# Shaping an antibody Fv against MqsR

An aspartate on a short loop between helices stood out at this site on MqsR, the mRNA interferase toxin of Escherichia coli: both chains of the starting antibody Fv converged on it.

Target sequence: MEKRTPHTRLSQVKKLVNAGQVRTTRSALLNADELGLDFDGMCNVIIGLSESDFYKSMTTYSDHTIWQDVYRPRLVTGQVYLKITVIHDVLIVSFKEK

Starting design: VH: QVQLQESGPGLVKPSETLSLTCTVSGFSSSPRQIHWVRQAPGKGLEWLGVILSSGRTGYNTPFTSRLTISVDTSKNQFSLKLSSVTAADTAVYYCARMGYSALDHWGQGTLVTVSS VL: EIVLTQSPDFQSVTPKEKVTITCRASQSVAKSLHWYQQKPDQSPKLLIKHASTLQSGIPSRFSGSGSGTDFTLTINSLEAEDAATYYCQQNLLKYMTFGQGTKLEIK

This is the structural model for those sequences.
Amino acid sequence: MEKRTPHTRLSQVKKLVNAGQVRTTRSALLNADELGLDFDGMCNVIIGLSESDFYKSMTTYSDHTIWQDVYRPRLVTGQVYLKITVIHDVLIVSFKEK
Amino acid sequence: QVQLQESGPGLVKPSETLSLTCTVSGFSSSPRQIHWVRQAPGKGLEWLGVILSSGRTGYNTPFTSRLTISVDTSKNQFSLKLSSVTAADTAVYYCARMGYSALDHWGQGTLVTVSS
Amino acid sequence: EIVLTQSPDFQSVTPKEKVTITCRASQSVAKSLHWYQQKPDQSPKLLIKHASTLQSGIPSRFSGSGSGTDFTLTINSLEAEDAATYYCQQNLLKYMTFGQGTKLEIK
């Protein structure tokens, strides 16, 4: 399923990340590393998001009750595909060149 | 350990193209991002642009029409070309690697003088 | 474009004193603010990343703080070898920018 509104408000996402309630998949971490970013750098990108960076929200393949918010921020070298899930904390699911 | 070395002609004539090479060694894979930064004599640091290992580039706005950054991944060599130079382009030119979100390794720099 | 304004431009300092250098961004850069030291005739050297993370091999007398638009670099007990120019740099938004620099000299 897909929708054009964030499942979790961006203000809440930023609040969780600022409080350190954020983690990443290994694949997102490795992809960000290829872009020259460590985990704190990934978090800074999230803190710098605007609502206009939002692309879509979609459910996971394995569990249609779990929503993922997709953002496409533009960094100096181009757009990044940033996918997050929020249950109790922020999980960075994808962080890759678009 | 990562090492960066700039090379190229120290003297370039006005209106010609400044051409530099950055050779990167001491890592097991292509550098993540290579940045070019310059410093006019007695002045501050000025960011010129970046290239990713994928070949994507980003240029500082004043340089978008004159600057080309490229990579030869087989040699881990990065090139900077700045066309139509003037005396204002006289500077020390640095290449630097962005690892772990900051410019953590810098070359020693090379002075380029634009003079007739 | 994000403008980083450092203060002061220049400071003459006495060894063992505490020195504070500020960097103000024209827009929020979160904690994506880094500090570099450049000694005469040398390349810049990364001191602090992400506003407050001290890099390996950098003396503990250096510290950084701030987030958003207002940042500080502090040298808690200045040593003669700290005479250098210091730059802040941001890379949160589209373009990497540097502050204009702060030169420290020993009295």

Nothing here was measured, as every structure was predicted and every binding outcome inferred from those models. HC and LC mark the binder's heavy and light chains, each numbered sequentially, and unmarked residues belong to MqsR. Each mutant was compared with its parent, the best design up to that point.

## The acidic stretch and its neighbours

The aspartate, Asp38, began with a salt bridge to LC Lys49 and hydrogen bonds to LC His50 and HC Ser101.

With serine in place of HC Gly99 and arginine in place of LC His50, computed binding stayed about level. The arginine traded histidine's hydrogen bonds to Asp38 and Asn44 for salt bridges to Asp38 and Asp40, while HC Ser101 lost its backbone bond to Gly36. Gains and losses may have cancelled, and the parent stayed.

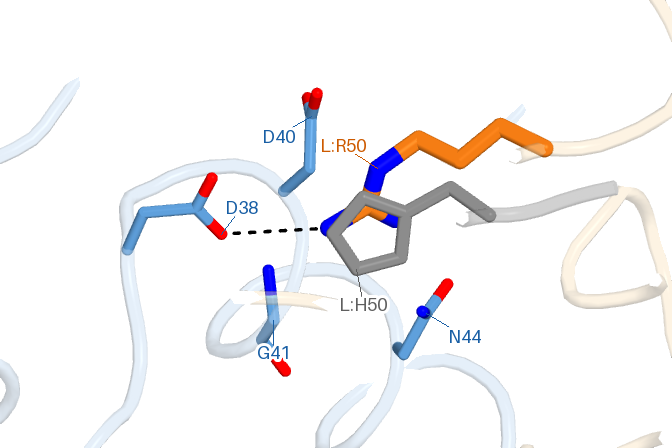
Arginine in place of LC His50 near Asp38, Asp40 and Asn44, with the old side chain gray, the new orange and target residues blue. Throughout, dashed lines are the polar contacts of just the one model drawn; only those that persist from model to model count as bonds in the text.

Tyrosine in place of HC Arg32 and alanine in place of LC Ser32 also made little predicted difference and were not kept. The tyrosine gave up a salt bridge to Asp33 and only grazed Glu34, while the alanine still lay against Asn44. New contacts from HC Pro31 and HC Arg56 perhaps compensated.

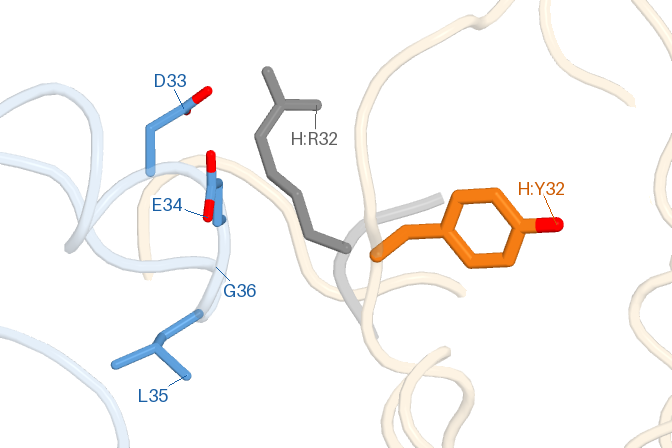
Tyrosine in place of HC Arg32, beside Asp33 and Glu34.

Lysines in place of HC Leu52, HC Gly99 and LC Ser32 sent computed binding far down. The original residues had sat by Thr77, Gly36 and Asn44, respectively, but the mutant could not be placed reliably. Positive charge alone was evidently not enough for this acidic site.

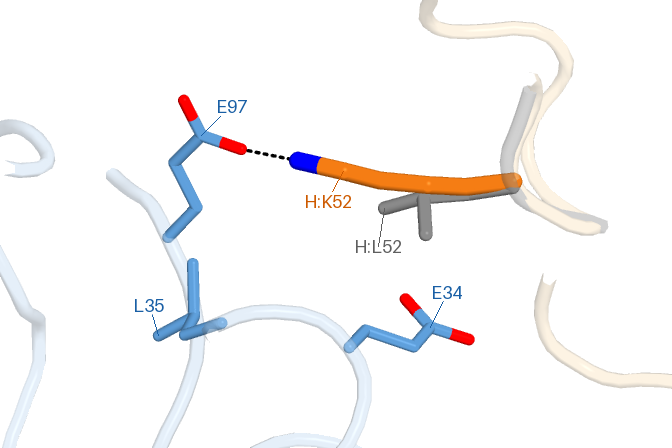
Lysine in place of HC Leu52 near Leu35 and Glu97, with the parent overlaid on the new pose.

## From the Val76 loop across to Gly36

A mutant with arginine in place of HC Leu52, asparagine in place of HC Gly58 and phenylalanine in place of LC Leu93 came out far ahead in the prediction and became the parent. The arginine kept leucine's contact with Thr77 and added a salt bridge to Glu97. The asparagine hydrogen-bonded to the backbone of Val76, a residue glycine had only brushed. LC Phe93 paired its own backbone with Val76, where leucine had made no lasting contact. Securing this loop from both chains probably helped, though no swap was tested alone.

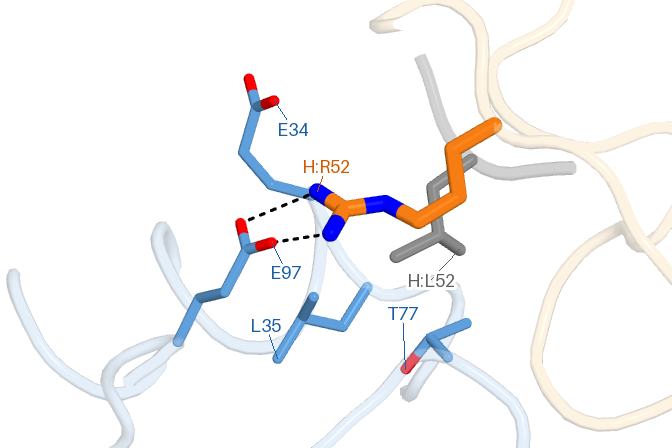
Arginine in place of HC Leu52, near Thr77 and Glu97.

Computed binding fell steeply with glutamine in place of HC His35, serine in place of HC Gly99 and histidine in place of LC Ser32. The old residues had bordered Val76, Gly36 and Asn44, but the new complex was too uncertain to reveal a cause.

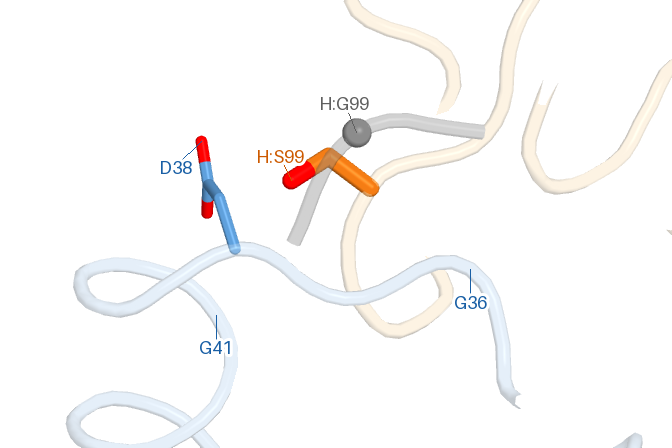
Serine in place of HC Gly99 near Gly36 and Asp38, with the parent overlaid on the new pose.

Tryptophan in place of HC Val50, lysine in place of HC Ser101 and tyrosine in place of LC His50 left the next mutant far behind in the prediction. No dependable arrangement emerged. All three swaps enlarged residues already touching Val76 or Asp38, so crowding was a plausible cause.

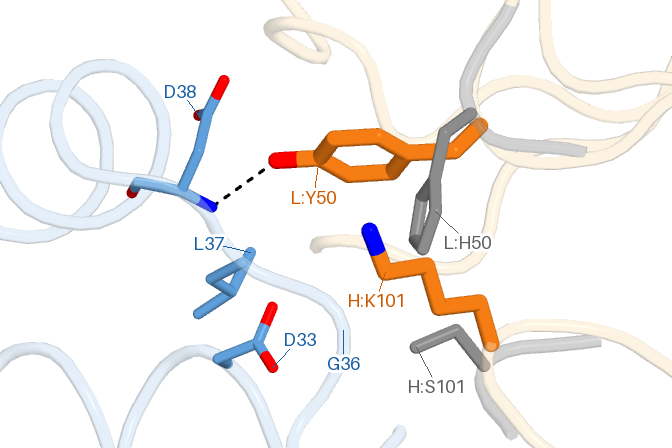
Tyrosine in place of LC His50 and lysine in place of HC Ser101 near Gly36 and Asp38, with the parent overlaid on the new pose.

## The helix carrying Asn44

With tyrosine in place of LC Ala30, asparagine in place of LC Ser32 and serine in place of LC Leu92, computed binding dropped sharply. All three original residues had rested against Asn44. The tyrosine met Gly48 instead, the asparagine hardly reached Asn44, and the serine lost leucine's packing on the helix. Two hydrogen bonds to Asp38 also disappeared, suggesting that the disturbance spread.

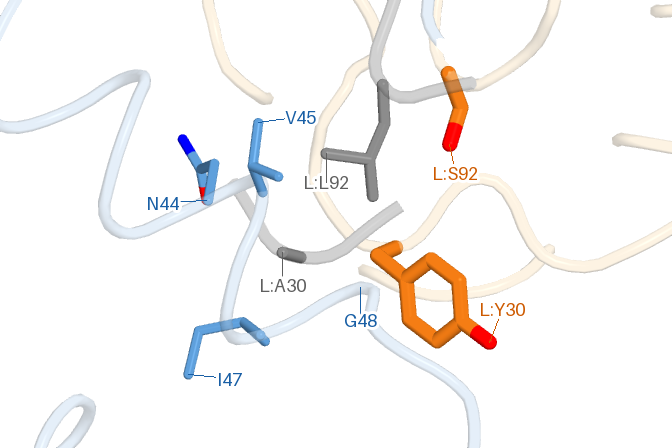
Serine in place of LC Leu92 and tyrosine in place of LC Ala30, along Asn44, Val45, Ile47 and Gly48.

Valine in place of LC Ala30 and alanine in place of LC Ser32 raised computed binding, and both were carried forward. The valine touched Asn44 and Ile47 as its predecessor had, while LC Ala32 eased away from Asn44. Elsewhere, LC Phe93 reached Gly48 and HC Met98 reached Gly36. Compact nonpolar side chains may have let the helix settle better.

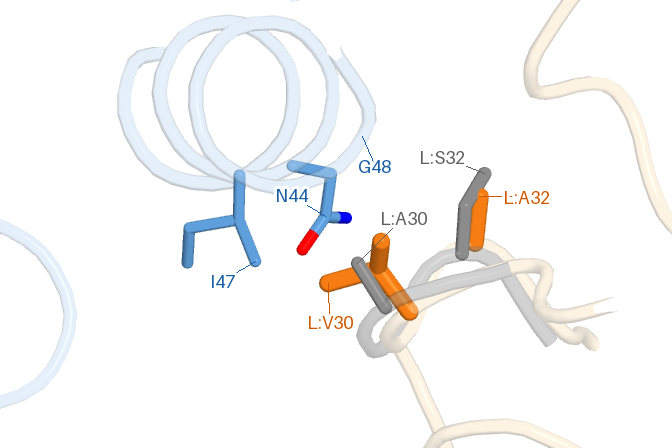
Valine in place of LC Ala30 and alanine in place of LC Ser32, beside Asn44 and Ile47.

Glutamine in place of HC Met98, alanine in place of LC Val30 and glutamate in place of LC Lys94 lowered computed binding. The glutamine lost methionine's close fit against Gly36, and the alanine offered less surface to the same helix residues. The glutamate kept the backbone bond to Arg74 but no longer packed against it. Looser packing was a likely explanation.

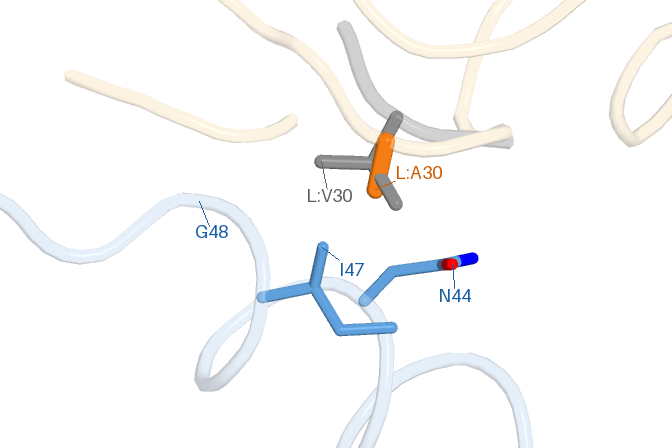
Alanine in place of LC Val30, next to Asn44 and Ile47.

## The loops bearing Arg74 and Asp38

A mutant with glutamate in place of HC Ser29, arginine in place of HC Tyr100 and glutamate in place of LC Lys94 came out slightly ahead in the prediction and became the parent. Partners were unchanged: none steady for HC Glu29, Asp38 for HC Arg100 and Arg74 for LC Glu94. The last two now faced opposite charges, which may have helped, although neither formed a salt bridge. HC His35 and HC Val50 also closed against Val76.

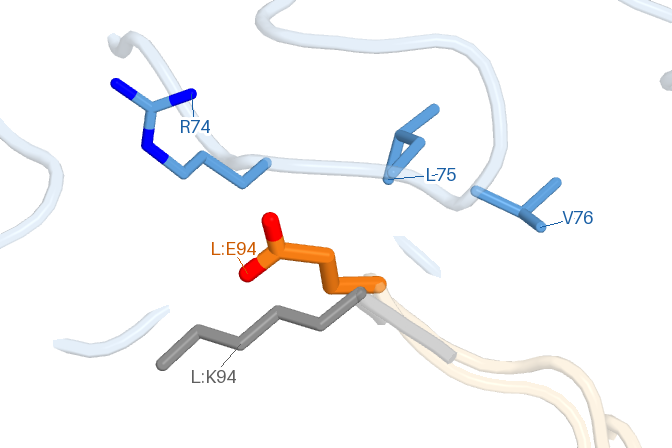
Glutamate in place of LC Lys94, beside Arg74, Leu75 and Val76.

Computed binding went down with asparagine in place of HC Ser101 and leucine in place of LC Glu94. The asparagine preserved the bonds to Gly36 and Asp38, and the leucine the contacts with Arg74, so direct contacts did not explain the decline. Elsewhere, HC His35 and HC Val50 withdrew from Val76, and HC Arg100 from Asp38.

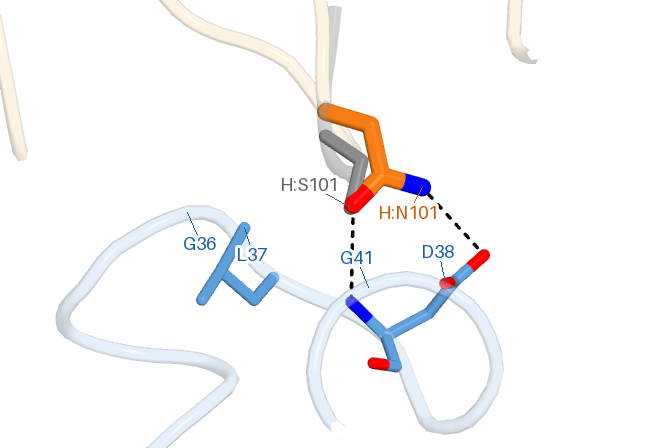
Asparagine in place of HC Ser101, near Gly36 and Asp38.

Glutamine in place of HC Asn58 and tyrosine in place of LC Glu94 came out slightly behind in the prediction. Their bonds to the Val76 and Arg74 backbones survived. HC His35 and HC Val50 again lost their hold on Val76, perhaps accounting for the small cost.

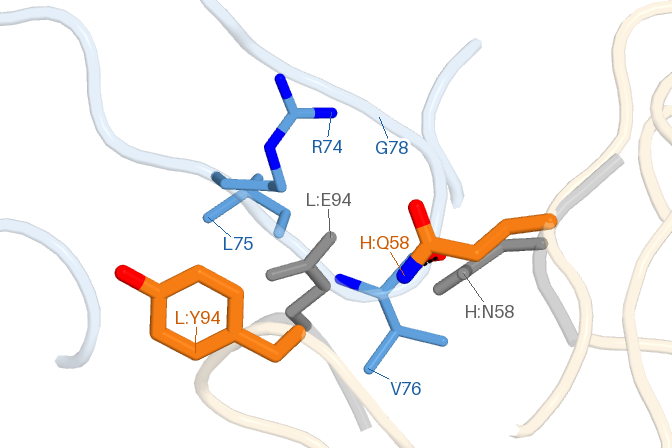
Tyrosine in place of LC Glu94 and glutamine in place of HC Asn58, near Arg74 and Val76.

## Around Asp38, Asp40 and Glu97

Histidine in place of HC Arg100 and tyrosine in place of LC His50 brought computed binding down. HC His100 stayed against Asp38 and added a hydrogen bond to Asp33. The tyrosine still bonded to Asp38 but exchanged Asn44 for the Gly41 backbone, and HC Ser101 lost both bonds to Asp38. The larger ring may have upset this network, though the lost positive charge could also have mattered.

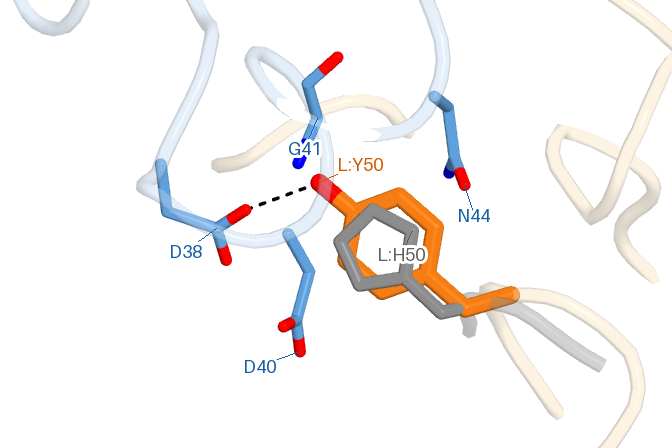
Tyrosine in place of LC His50, among Asp38, Asp40, Gly41 and Asn44.

With tyrosine in place of HC Arg52, serine in place of LC His50 and phenylalanine in place of LC Glu94, the mutant fell far behind in the prediction. The tyrosine gained hydrogen bonds to Thr77 but forfeited the Glu97 salt bridge. The short serine lost all of histidine's contacts with Asp38, Asp40 and Asn44, while the phenylalanine retained those with Arg74. The lost polar interactions probably outweighed the new ones.

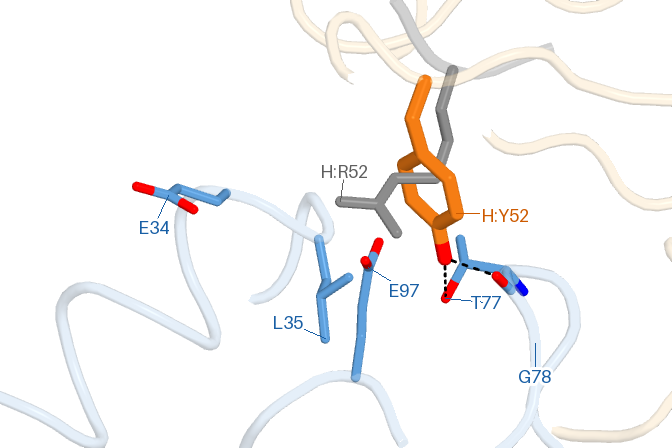
Tyrosine in place of HC Arg52, near Leu35, Thr77 and Glu97.

## The whole interface

The best design was the mutant that introduced HC Glu29, HC Arg100 and LC Glu94. It had inherited HC Arg52, HC Asn58, LC Val30, LC Ala32 and LC Phe93, and its computed binding stood far above the start, with a confidently modelled interface.

Final design: VH: QVQLQESGPGLVKPSETLSLTCTVSGFSESPRQIHWVRQAPGKGLEWLGVIRSSGRTNYNTPFTSRLTISVDTSKNQFSLKLSSVTAADTAVYYCARMGRSALDHWGQGTLVTVSS VL: EIVLTQSPDFQSVTPKEKVTITCRASQSVVKALHWYQQKPDQSPKLLIKHASTLQSGIPSRFSGSGSGTDFTLTINSLEAEDAATYYCQQNLFEYMTFGQGTKLEIK

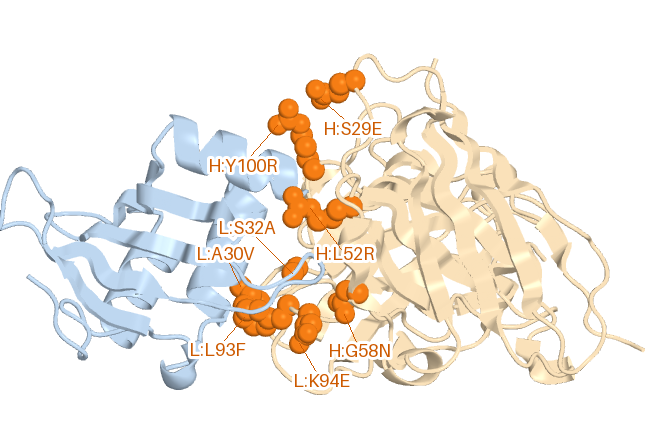
The final complex, with MqsR pale blue, the binder pale orange and side chains changed from the start as orange spheres.

The predictions favored a polar network around Asp38, built from LC Lys49, LC His50 and a small HC Ser101. At Val76 they favored packing from HC His35, HC Trp47 and HC Val50, plus hydrogen bonds to its backbone from HC Asn58 and LC Phe93. Nearby, HC Arg52 and HC Arg56 supplied positive charge for Glu97. The Asn44 helix suited the aliphatic LC Val30, LC Ala32 and LC Leu92. The bond from LC position 94 to Arg74 used only backbone atoms and survived every side chain tried.

Because swaps came in groups, the warnings remained inferences. The predictions argued against bulky residues facing the Asn44 helix, shrinking LC His50 or LC Leu92 to serine, loosening the packing on Val76, and adding lysines merely because the site was acidic.